# Reading an Interface: Substitutions in a Nanobody Against a DUF4440 Protein

The target is a DUF4440 domain-containing protein from unclassified Hyphomicrobiales, and the binder is a nanobody. No laboratory measurement stands behind anything here: the structures are computed, and so is each effect, judged by how a structure prediction model scores the interface.

Target sequence: MERSLLDCATAEIVERHEFFVRWYTDPSPDGAEFARSETAFDAEFVMVTPDGDAHGHAQVIEFLRGARGSADAGFRIAIEAVEPLWQGEDAILVGYVEAQQRDGLSTRRRSSALFVRSEAAPQGVAWRHLQETWLDMKT

Starting nanobody sequence: DVQLQESGGGLVQAGGSLRLSCAASGSAISLFAVGWWRQAPGKEREFVARIWHSGSIELADSVKGRFTISIDSAENTLALQMNRLKPEDTAVYYCFASFDWRYWGQGTQVTVSS

A model of the two together, with the target as the first chain:
């Protein structure tokens, strides 16, 4: 039975952020896991960061590679309520909230993510566009 | 991951100039949106200047025409050239980089005497 686009996107959001926590906190992570995680991002992926900067696929991958082991041991991510915002035949736009603990700070951001169907991607969908906005950010 | 270290602060008379430098390590500085913020005693930290990843530059109105921001990719550094300094420019200046997280230097003191 084929999984719905929403089920695929929801699984991808959760599993990717679980990977980010492992990657950012473990100085000796499995390089094969990173390579598999790279296939989750479409070649034309664009991320708009919570502070408003825009980056393409190559820059996001370079950033993630350099993030290896870079966060404190308390770094945690929780994904709250994944909601479909729009769905086409081979794409879905999803909203969610991401709560983080990092460097002793609690932060939240609201995300809108466009996923496209991709057989090569770990969950059958690839990140095509991500935009994030700070919610409860203290300086 | 990026670590940032400022230098170049000090005491200068009004009308003078200073050049701040921020050395980045751990990642190429050009990967990030980078810039300078400042905090005067008893005030909140305020925006001074930024270079977006695209290369676009943004300056606070209070420093336009006086401050110039630039990246030296070969040295992996960010610079702030500050000309025609005023007593109101007195603050701790922080180097700033952002991606999906915010990274700050420890700050360098700039004091402009009247």
């Amino acid at each position: 039975m084929e999984r719905s686009l929403l089920d695929c996107a929801t699984a991808e959001i959760v599993e990717r952020h679980e990977f980010f926590v492992r990657w950012y906190t473990d100085p000796s992570p499995d390089g094969a896991e990173f390579a598999r995680s790279e296939t989750a991002f479409d070649a034309e992926f664009v991320m708009v960061t919570p502070d408003g900067d825009a980056h393409g696929h190559a820059q996001v991958i370079e950033f993630l590679r350099g993030a290896r082991g870079s966060a404190d041991a308390g770094f945690r991510i929780a994904i709250e309520a994944v909601e479909p915002l729009w769905q086409g035949e081979d794409a879905i736009l999803v909203g969610y909230v991401e709560a983080q603990q990092r460097d002793g700070l609690s932060t939240r951001r609201r995300s809108s993510a466009l996923f496209v169907r991709s057989e090569a991607a770990p969950q059958g969908v690839a990140w095509r566009h991500l935009q994030e906005t700070w919610l409860d950010m203290k300086t | 991951d990026v670590q940032l270290q400022e230098s170049g602060g000090g005491l200068v008379q009004a009308g003078g100039s200073l050049r701040l430098s921020c050395a980045a390590s751990g990642s190429a500085i050009s990967l990030f949106a980078v810039g300078w913020w400042r905090q005067a005693p008893g005030k909140e930290r305020e925006f001074v200047a930024r270079i977006w990843h695209s290369g676009s530059i943004e300056l606070a109105d209070s420093v336009k025409g006086r401050f110039t921001i630039s990246i030296d990719s070969a040295e992996n550094t960010l610079a702030l050239q500050m000309n025609r300094l005023k007593p109101e420019d007195t603050a701790v200046y922080y180097c700033f980089a952002s991606f999906d997280w915010r990274y700050w230097g420890q700050g360098t003191q700039v004091t402009v005497s009247s």

Residues are numbered sequentially along each chain as shown, not by an antibody numbering scheme.

In the starting model, all three binding loops (CDRs) touch the target. From CDR1, L31 and F32 lie against the target's F63, a greasy residue on a helix, while A33 sits at D53. From CDR2, W52 covers the strand residues G52 and D53, and H53 reaches H55 and Q59. CDR3 brings F99 to H55, V60 and F63, and its R102 forms a salt bridge with the target's D51. At the edge, the binder's first residue, D1, pairs backbone to backbone with G66. The surface is thus mixed: a greasy patch around F63 beside an acidic stretch at D51 and D53.

## A to Y at position 33

What happens if a small CDR1 residue becomes a large aromatic one? A33 touches the target's D53 and also hydrogen-bonds to it through its own backbone. The substitution puts tyrosine there.

The variant ranks far worse, so the starting design remains the incumbent. The model no longer settles on a trustworthy placement for Y33, which leaves no new contacts to read. A likely reason is size: tyrosine is far bulkier than alanine and may not fit the space beside D53.

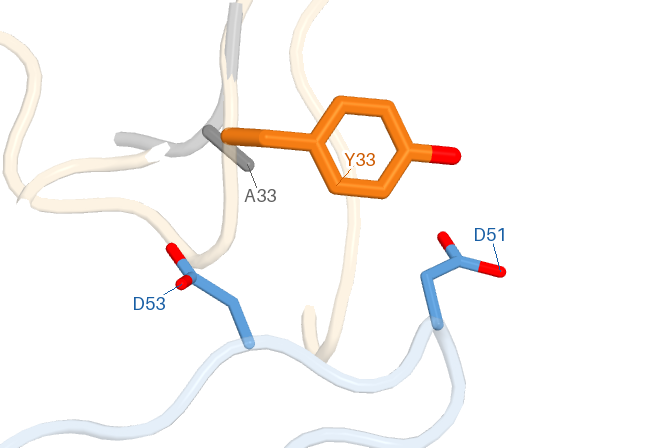
A to Y at position 33, with the old side chain in gray, the new one in orange and the target's D51 and D53 in blue; the variant is laid onto the earlier design's pose. Here and below, any dashes link polar atoms that lie close in one sampled model; the text goes by what most predictions agree on, which may be fewer bonds.

## H to I at position 53

Can a purely greasy side chain replace histidine in CDR2? H53 lies against the target's H55 and Q59, and its backbone hydrogen-bonds to D53. This step swaps in isoleucine.

Binding is predicted to weaken greatly, and the incumbent stands. I53 keeps the backbone bond to D53 and still touches H55, but it no longer reaches Q59. Nearby, L31 also loses Q59, and A33 loses its backbone bond to D53. Isoleucine has no polar group to offer a polar neighborhood, which may be part of the cost.

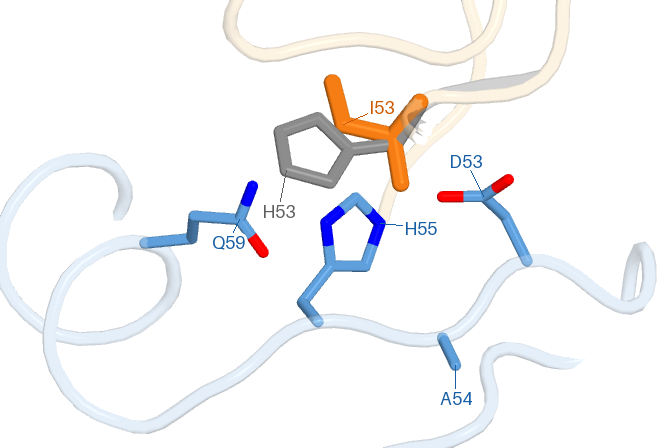
H to I at position 53, shown with the target's D53, A54, H55 and Q59.

## H to Y at position 53, with D to E at position 100

What if position 53 takes an aromatic residue with a hydroxyl, while an acid in CDR3 grows slightly longer? H53 has the contacts just described. D100 touches the target's F63 and hydrogen-bonds to R109 through its backbone.

The pair ranks better and becomes the new incumbent. Y53 keeps all that histidine had and adds a hydrogen bond to Q59. E100 keeps its earlier contacts, reaches M47 and forms a salt bridge with R109, although it also sits near the like-charged E132. The binder's W101 shifts too, gaining Y24, F63 and F75 while losing T107 and W134. The new polar and charged contacts plausibly help, but the two substitutions arrive together, so neither can be given the credit.

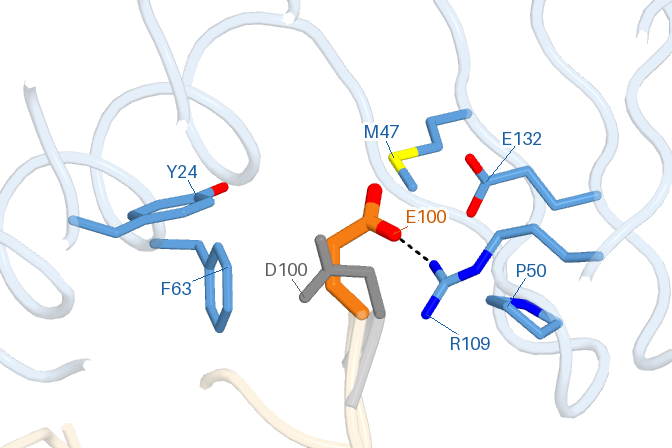
D to E at position 100, shown with the target's Y24, M47, P50, F63, R109 and E132.

## A to L at position 33

Does position 33 accept a mid-sized greasy side chain? In the incumbent, A33 still touches D53 and holds it with a backbone hydrogen bond. Leucine now takes its place.

This variant is predicted to strengthen binding, and it is carried forward. L33 keeps both the touch and the backbone bond to D53, while the neighboring S98 of the binder gains a hydrogen bond to D51. Leucine is larger than alanine but smaller than tyrosine, so it may fill space here without crowding the loop.

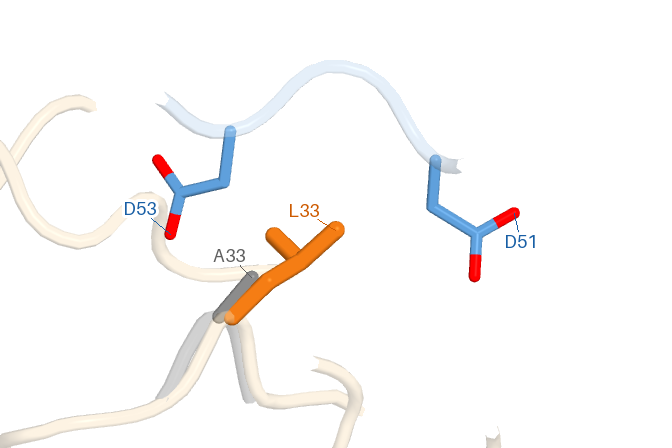
A to L at position 33, shown with the target's D51 and D53.

## W to F at position 52

How much does the larger aromatic ring matter in CDR2? W52 covers the target's G52 and D53. The substitution trims it to phenylalanine.

The ranking hardly moves, and the incumbent stays. F52 still touches D53 but gives up G52, while E100 elsewhere gains a hydrogen bond to the target's Q100. An aromatic ring is kept either way, which may be all this spot needs.

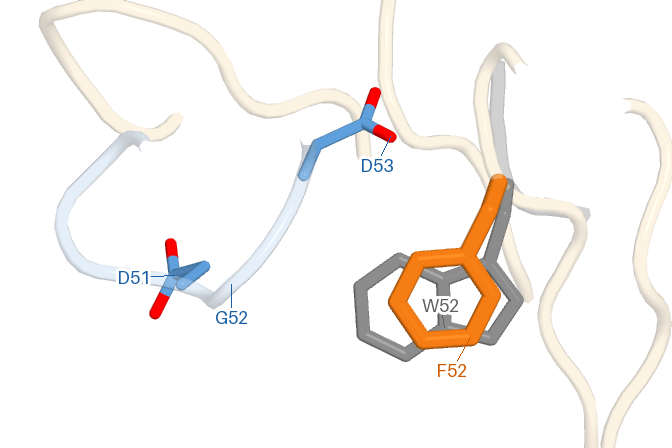
W to F at position 52, shown with the target's D51, G52 and D53.

## L to I at position 33, with R to H at position 102

Can a branched residue stand in for leucine while histidine stands in for arginine? L33 touches D53 and bonds to it through its backbone. R102 lies against the target's D51 and W134 and forms a salt bridge with D51.

Together the two substitutions rank far worse, and neither is kept. I33 touches D51 and D53 but lacks the backbone bond. H102 still touches D51 and W134, with a hydrogen bond to D51 where the salt bridge was. Losing a firm positive charge opposite an acid is a plausible cost, but the pair does not show which change does the damage.

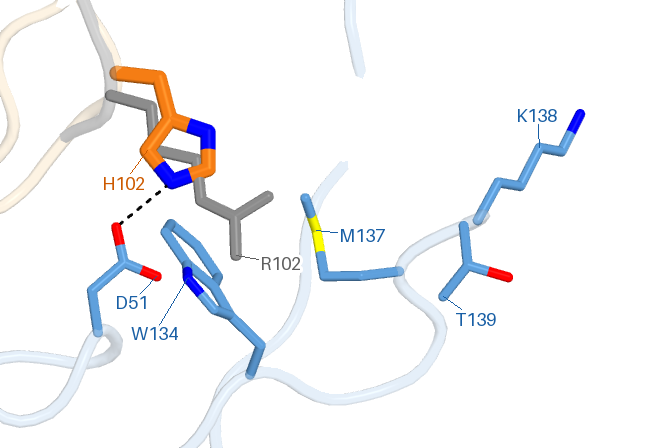
R to H at position 102, shown with the target's D51, W134, M137, K138 and T139.

## F to K at position 99

What does a long, charged side chain do in the middle of CDR3? F99 lies against the target's H55, V60 and F63. The substitution makes it lysine.

Predicted binding falls sharply, so F99 stays. The model finds no reliable placement for K99, and no contacts can be described. Lysine brings a positive charge to a largely greasy spot, which is a likely reason for the loss.

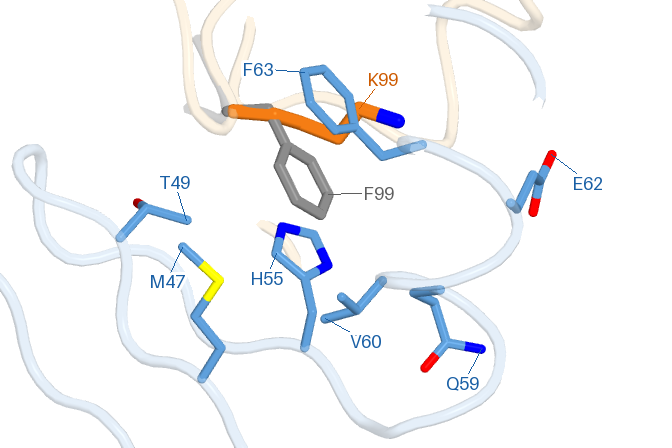
F to K at position 99, shown with the target's M47, T49, H55, Q59, V60, E62 and F63; the variant is laid onto the earlier design's pose.

## S to M at position 27

Can a residue at the rim of CDR1 do more? S27 makes only glancing contact with the target's G66. This step replaces it with methionine, which is longer and greasier.

The variant ranks better and is the new incumbent. M27 now lies against both F63 and G66. The gain fits simple chemistry: a greasy side chain reaches a greasy residue that serine did not touch.

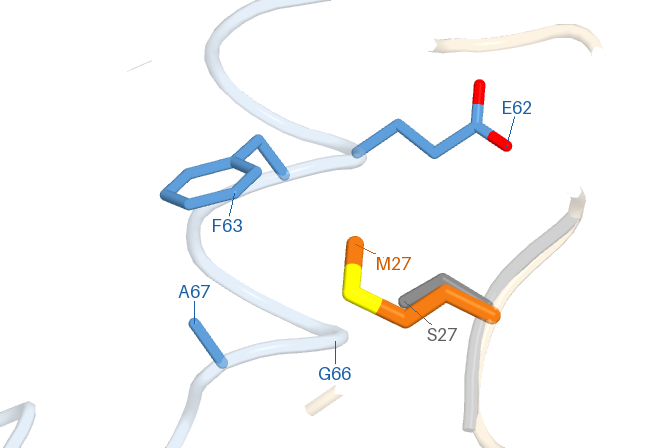
S to M at position 27, shown with the target's E62, F63, G66 and A67.

## L to D at position 31

What if a greasy CDR1 residue becomes an acid? L31 rests on the target's Q59, E62 and F63. Aspartate is the replacement.

Binding is predicted to weaken severely, and leucine is retained. D31 loses all three neighbors and only brushes H55. D1 also loses its contacts with G66 and S70. A negative charge suits neither greasy F63 nor acidic E62, which probably explains much of the fall.

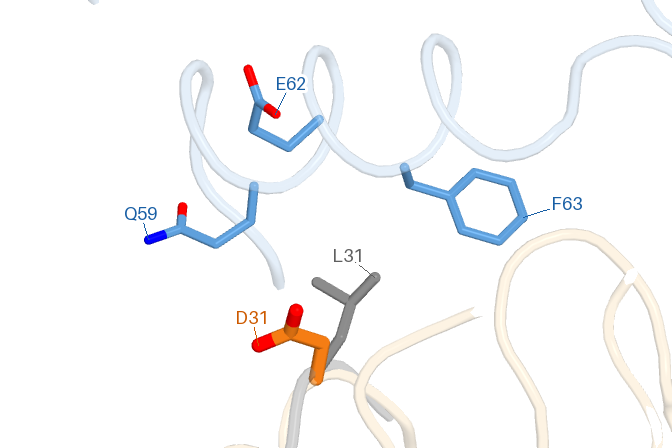
L to D at position 31, shown with the target's Q59, E62 and F63.

## S to G at position 98

Does a small CDR3 serine matter? S98 touches the target's D51 and hydrogen-bonds to it. Glycine removes the side chain.

The answer is a far worse ranking, and the incumbent is unchanged. G98 has no steady contact with the target. Without a side chain, it cannot offer D51 the hydroxyl that serine has, a small change on paper that may matter a good deal here.

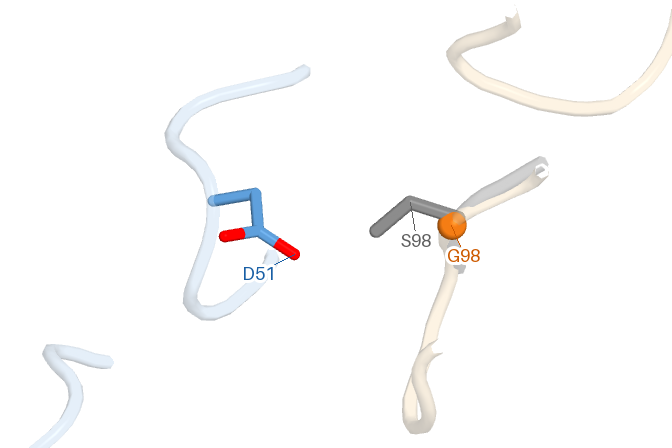
S to G at position 98, shown with the target's D51.

## L to N at position 31

Would a polar but uncharged residue suit position 31? L31 still rests on Q59, E62 and F63 in the incumbent, and asparagine now replaces it.

The variant ranks worse, so leucine remains. N31 hydrogen-bonds to E62 and, through its backbone, to H55, yet its packing against Q59, E62 and F63 is gone. The new polar bonds apparently do not repay the lost greasy contact.

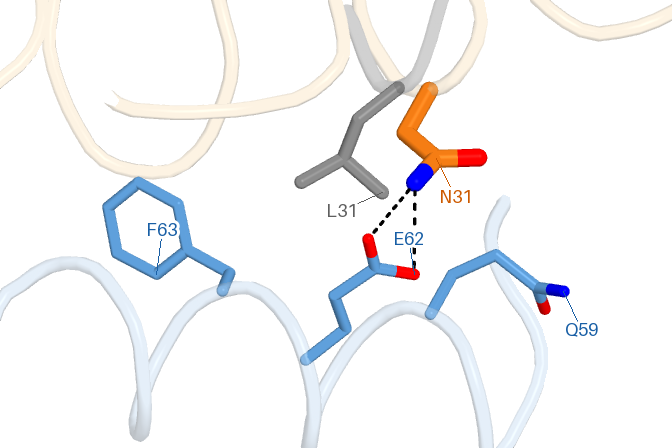
L to N at position 31, shown with the target's Q59, E62 and F63.

## Y to N at position 103

What does a tyrosine late in CDR3 contribute? Y103 only grazes the target's F63 and R102. Asparagine is smaller and has no ring.

There is no real change in predicted binding, and the incumbent stays. N103 merely grazes R102, and the binder's W101 loses a hydrogen bond to Q100. With so little contact to begin with, the flat result is unsurprising.

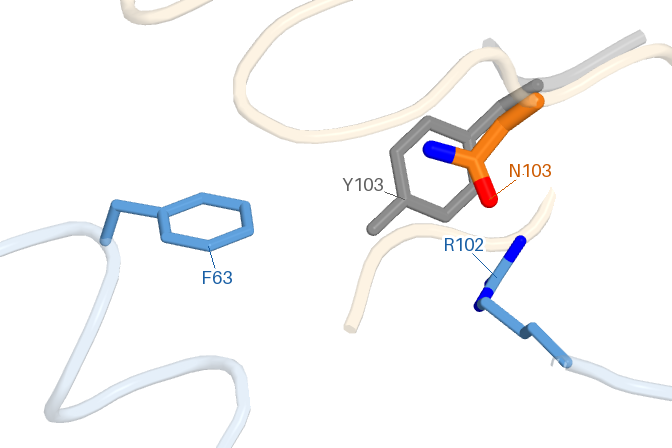
Y to N at position 103, shown with the target's F63 and R102.

## W to F at position 101

Is tryptophan essential at the tip of CDR3? W101 lies against the target's Y24, F63, F75 and R102, and hydrogen-bonds to Q100. Phenylalanine is aromatic too, but cannot form that bond with its side chain.

The two designs rank about level, and tryptophan is kept. F101 holds on to all four packing neighbors and loses only the bond to Q100. The aromatic contact seems to matter more than the hydrogen bond.

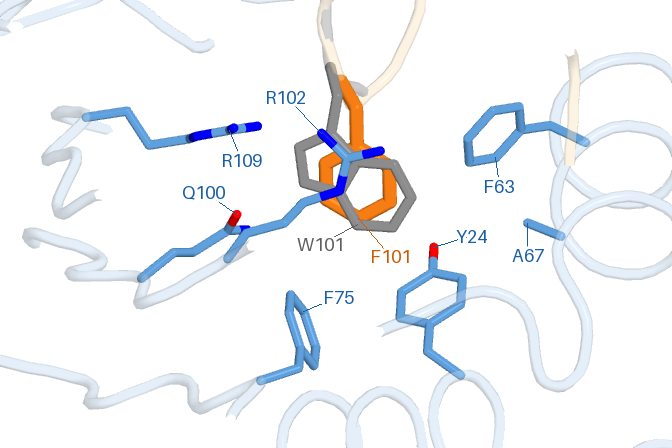
W to F at position 101, shown with the target's Y24, F63, A67, F75, Q100, R102 and R109.

## F to L at position 96

What about the start of CDR3? F96 has no more than a passing contact with the target's D51, and the substitution gives leucine.

Predicted binding is essentially unchanged, and the incumbent holds. L96 has no steady contact with the target. Since F96 offered little there, little is lost.

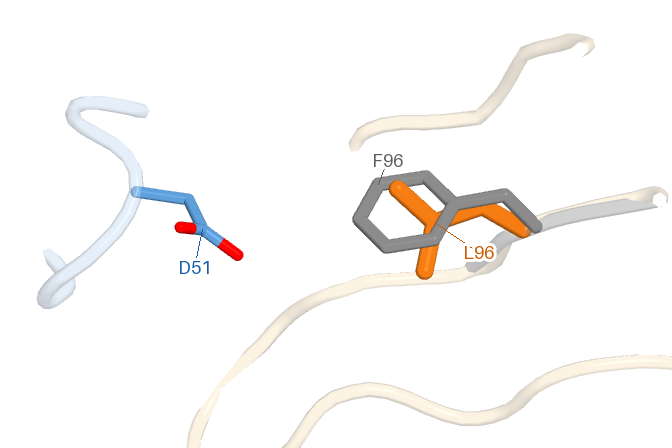
F to L at position 96, shown with the target's D51.

## S to H at position 98

Can a larger polar residue improve on serine? S98 touches and hydrogen-bonds to D51. Histidine offers more surface and can still form hydrogen bonds.

It ranks worse, and serine stays. H98 gains contacts with T49 and P50, and hydrogen-bonds to T49 and to the backbone of D51. Meanwhile L33 loses its backbone bond to D53, and the binder's R102 loses packing on D51. The bulkier side chain may disturb its neighbors more than its own contacts repay.

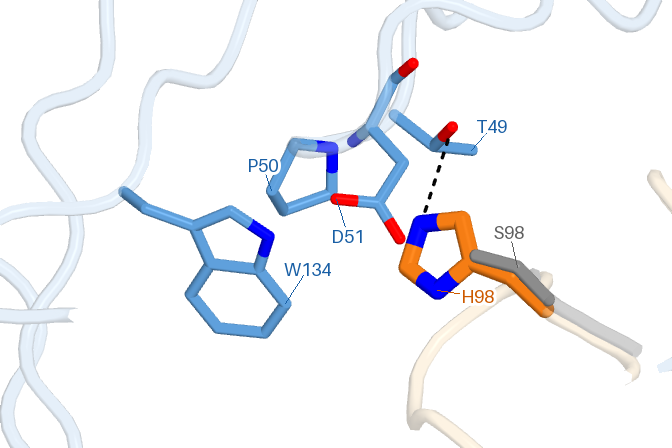
S to H at position 98, shown with the target's T49, P50, D51 and W134.

## M to V at position 27, with F to L at position 32

Do two smaller greasy residues serve CDR1 as well? M27 lies against the target's F63 and G66, and F32 against F63.

The pair is predicted to weaken binding strongly, and neither substitution is adopted. V27 and L32 both still touch F63, but V27 loses G66. D1 loses its contacts with G66 and S70, and L31 loses Q59. Less greasy surface around F63 may be to blame, though the shares of the two changes cannot be separated.

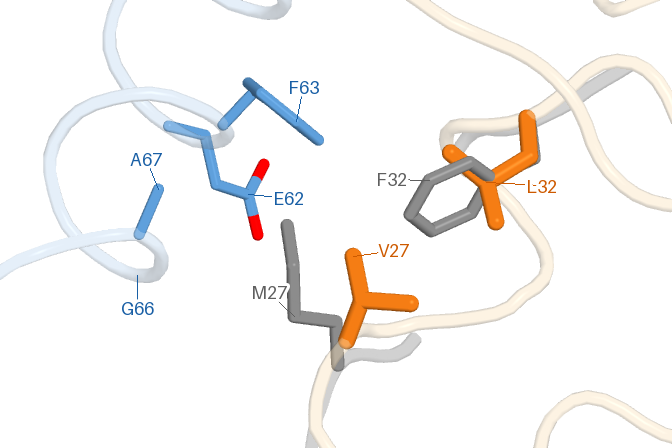
M to V at position 27 and F to L at position 32, shown with the target's E62, F63, G66 and A67.

## L to Y at position 31

Could an aromatic residue replace leucine at position 31? L31 rests on Q59, E62 and F63, and tyrosine is larger, with a hydroxyl.

The variant ranks far worse, and the incumbent is unchanged. Y31 still touches E62 and F63 but not Q59. D1 loses its backbone bond to G66, and E100 its salt bridge with the target's R109. Tyrosine's bulk may push the surrounding contacts out of place.

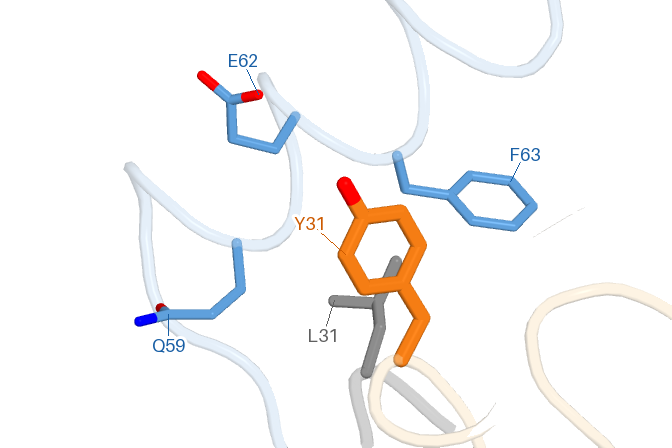
L to Y at position 31, shown with the target's Q59, E62 and F63.

## The design that leads

The overall best is the incumbent reached with methionine at position 27. It carries M27, L33, Y53 and E100, and is predicted to bind far better than the starting design.

Final nanobody sequence: DVQLQESGGGLVQAGGSLRLSCAASGMAISLFLVGWWRQAPGKEREFVARIWYSGSIELADSVKGRFTISIDSAENTLALQMNRLKPEDTAVYYCFASFEWRYWGQGTQVTVSS

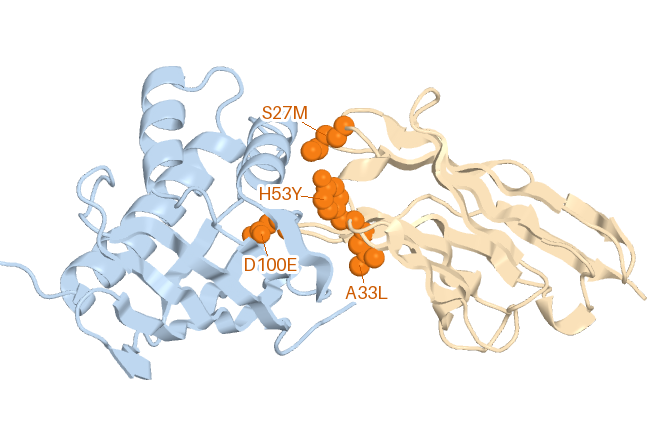
The whole final complex, with the target in pale blue, the binder in pale orange, and the side chains that differ from the start as orange spheres.

## What this target wants from a binder

The predictions favor a greasy CDR1 face against the target's F63. Leucine suits position 31, where an acid, an amide and a tyrosine all rank lower. Methionine at 27 beats serine. Phenylalanine at 32 looks worth keeping, though its only replacement was tested alongside another change.

Beside D53, position 33 favors leucine over alanine, while tyrosine appears too large. Isoleucine there remains unresolved, having been tried only in a pair. At 53, the predictions favor a side chain that reaches Q59 and disfavor isoleucine. Tyrosine does reach it, but its benefit is not separated from that of glutamate at 100, which pairs with R109 despite nearby acids.

At D51, a small hydroxyl residue at 98 is favored over both no side chain and a bulky one. Arginine at 102 offers a fitting positive charge, though its own importance is not isolated.

CDR3 also needs a greasy residue at 99, where lysine fares badly. Positions 52 and 101 accept either tryptophan or phenylalanine, and 96 and 103 tolerate the changes tried. Above all, the predictions advise against placing charge in the greasy patch, or bulk where neighboring contacts are already settled.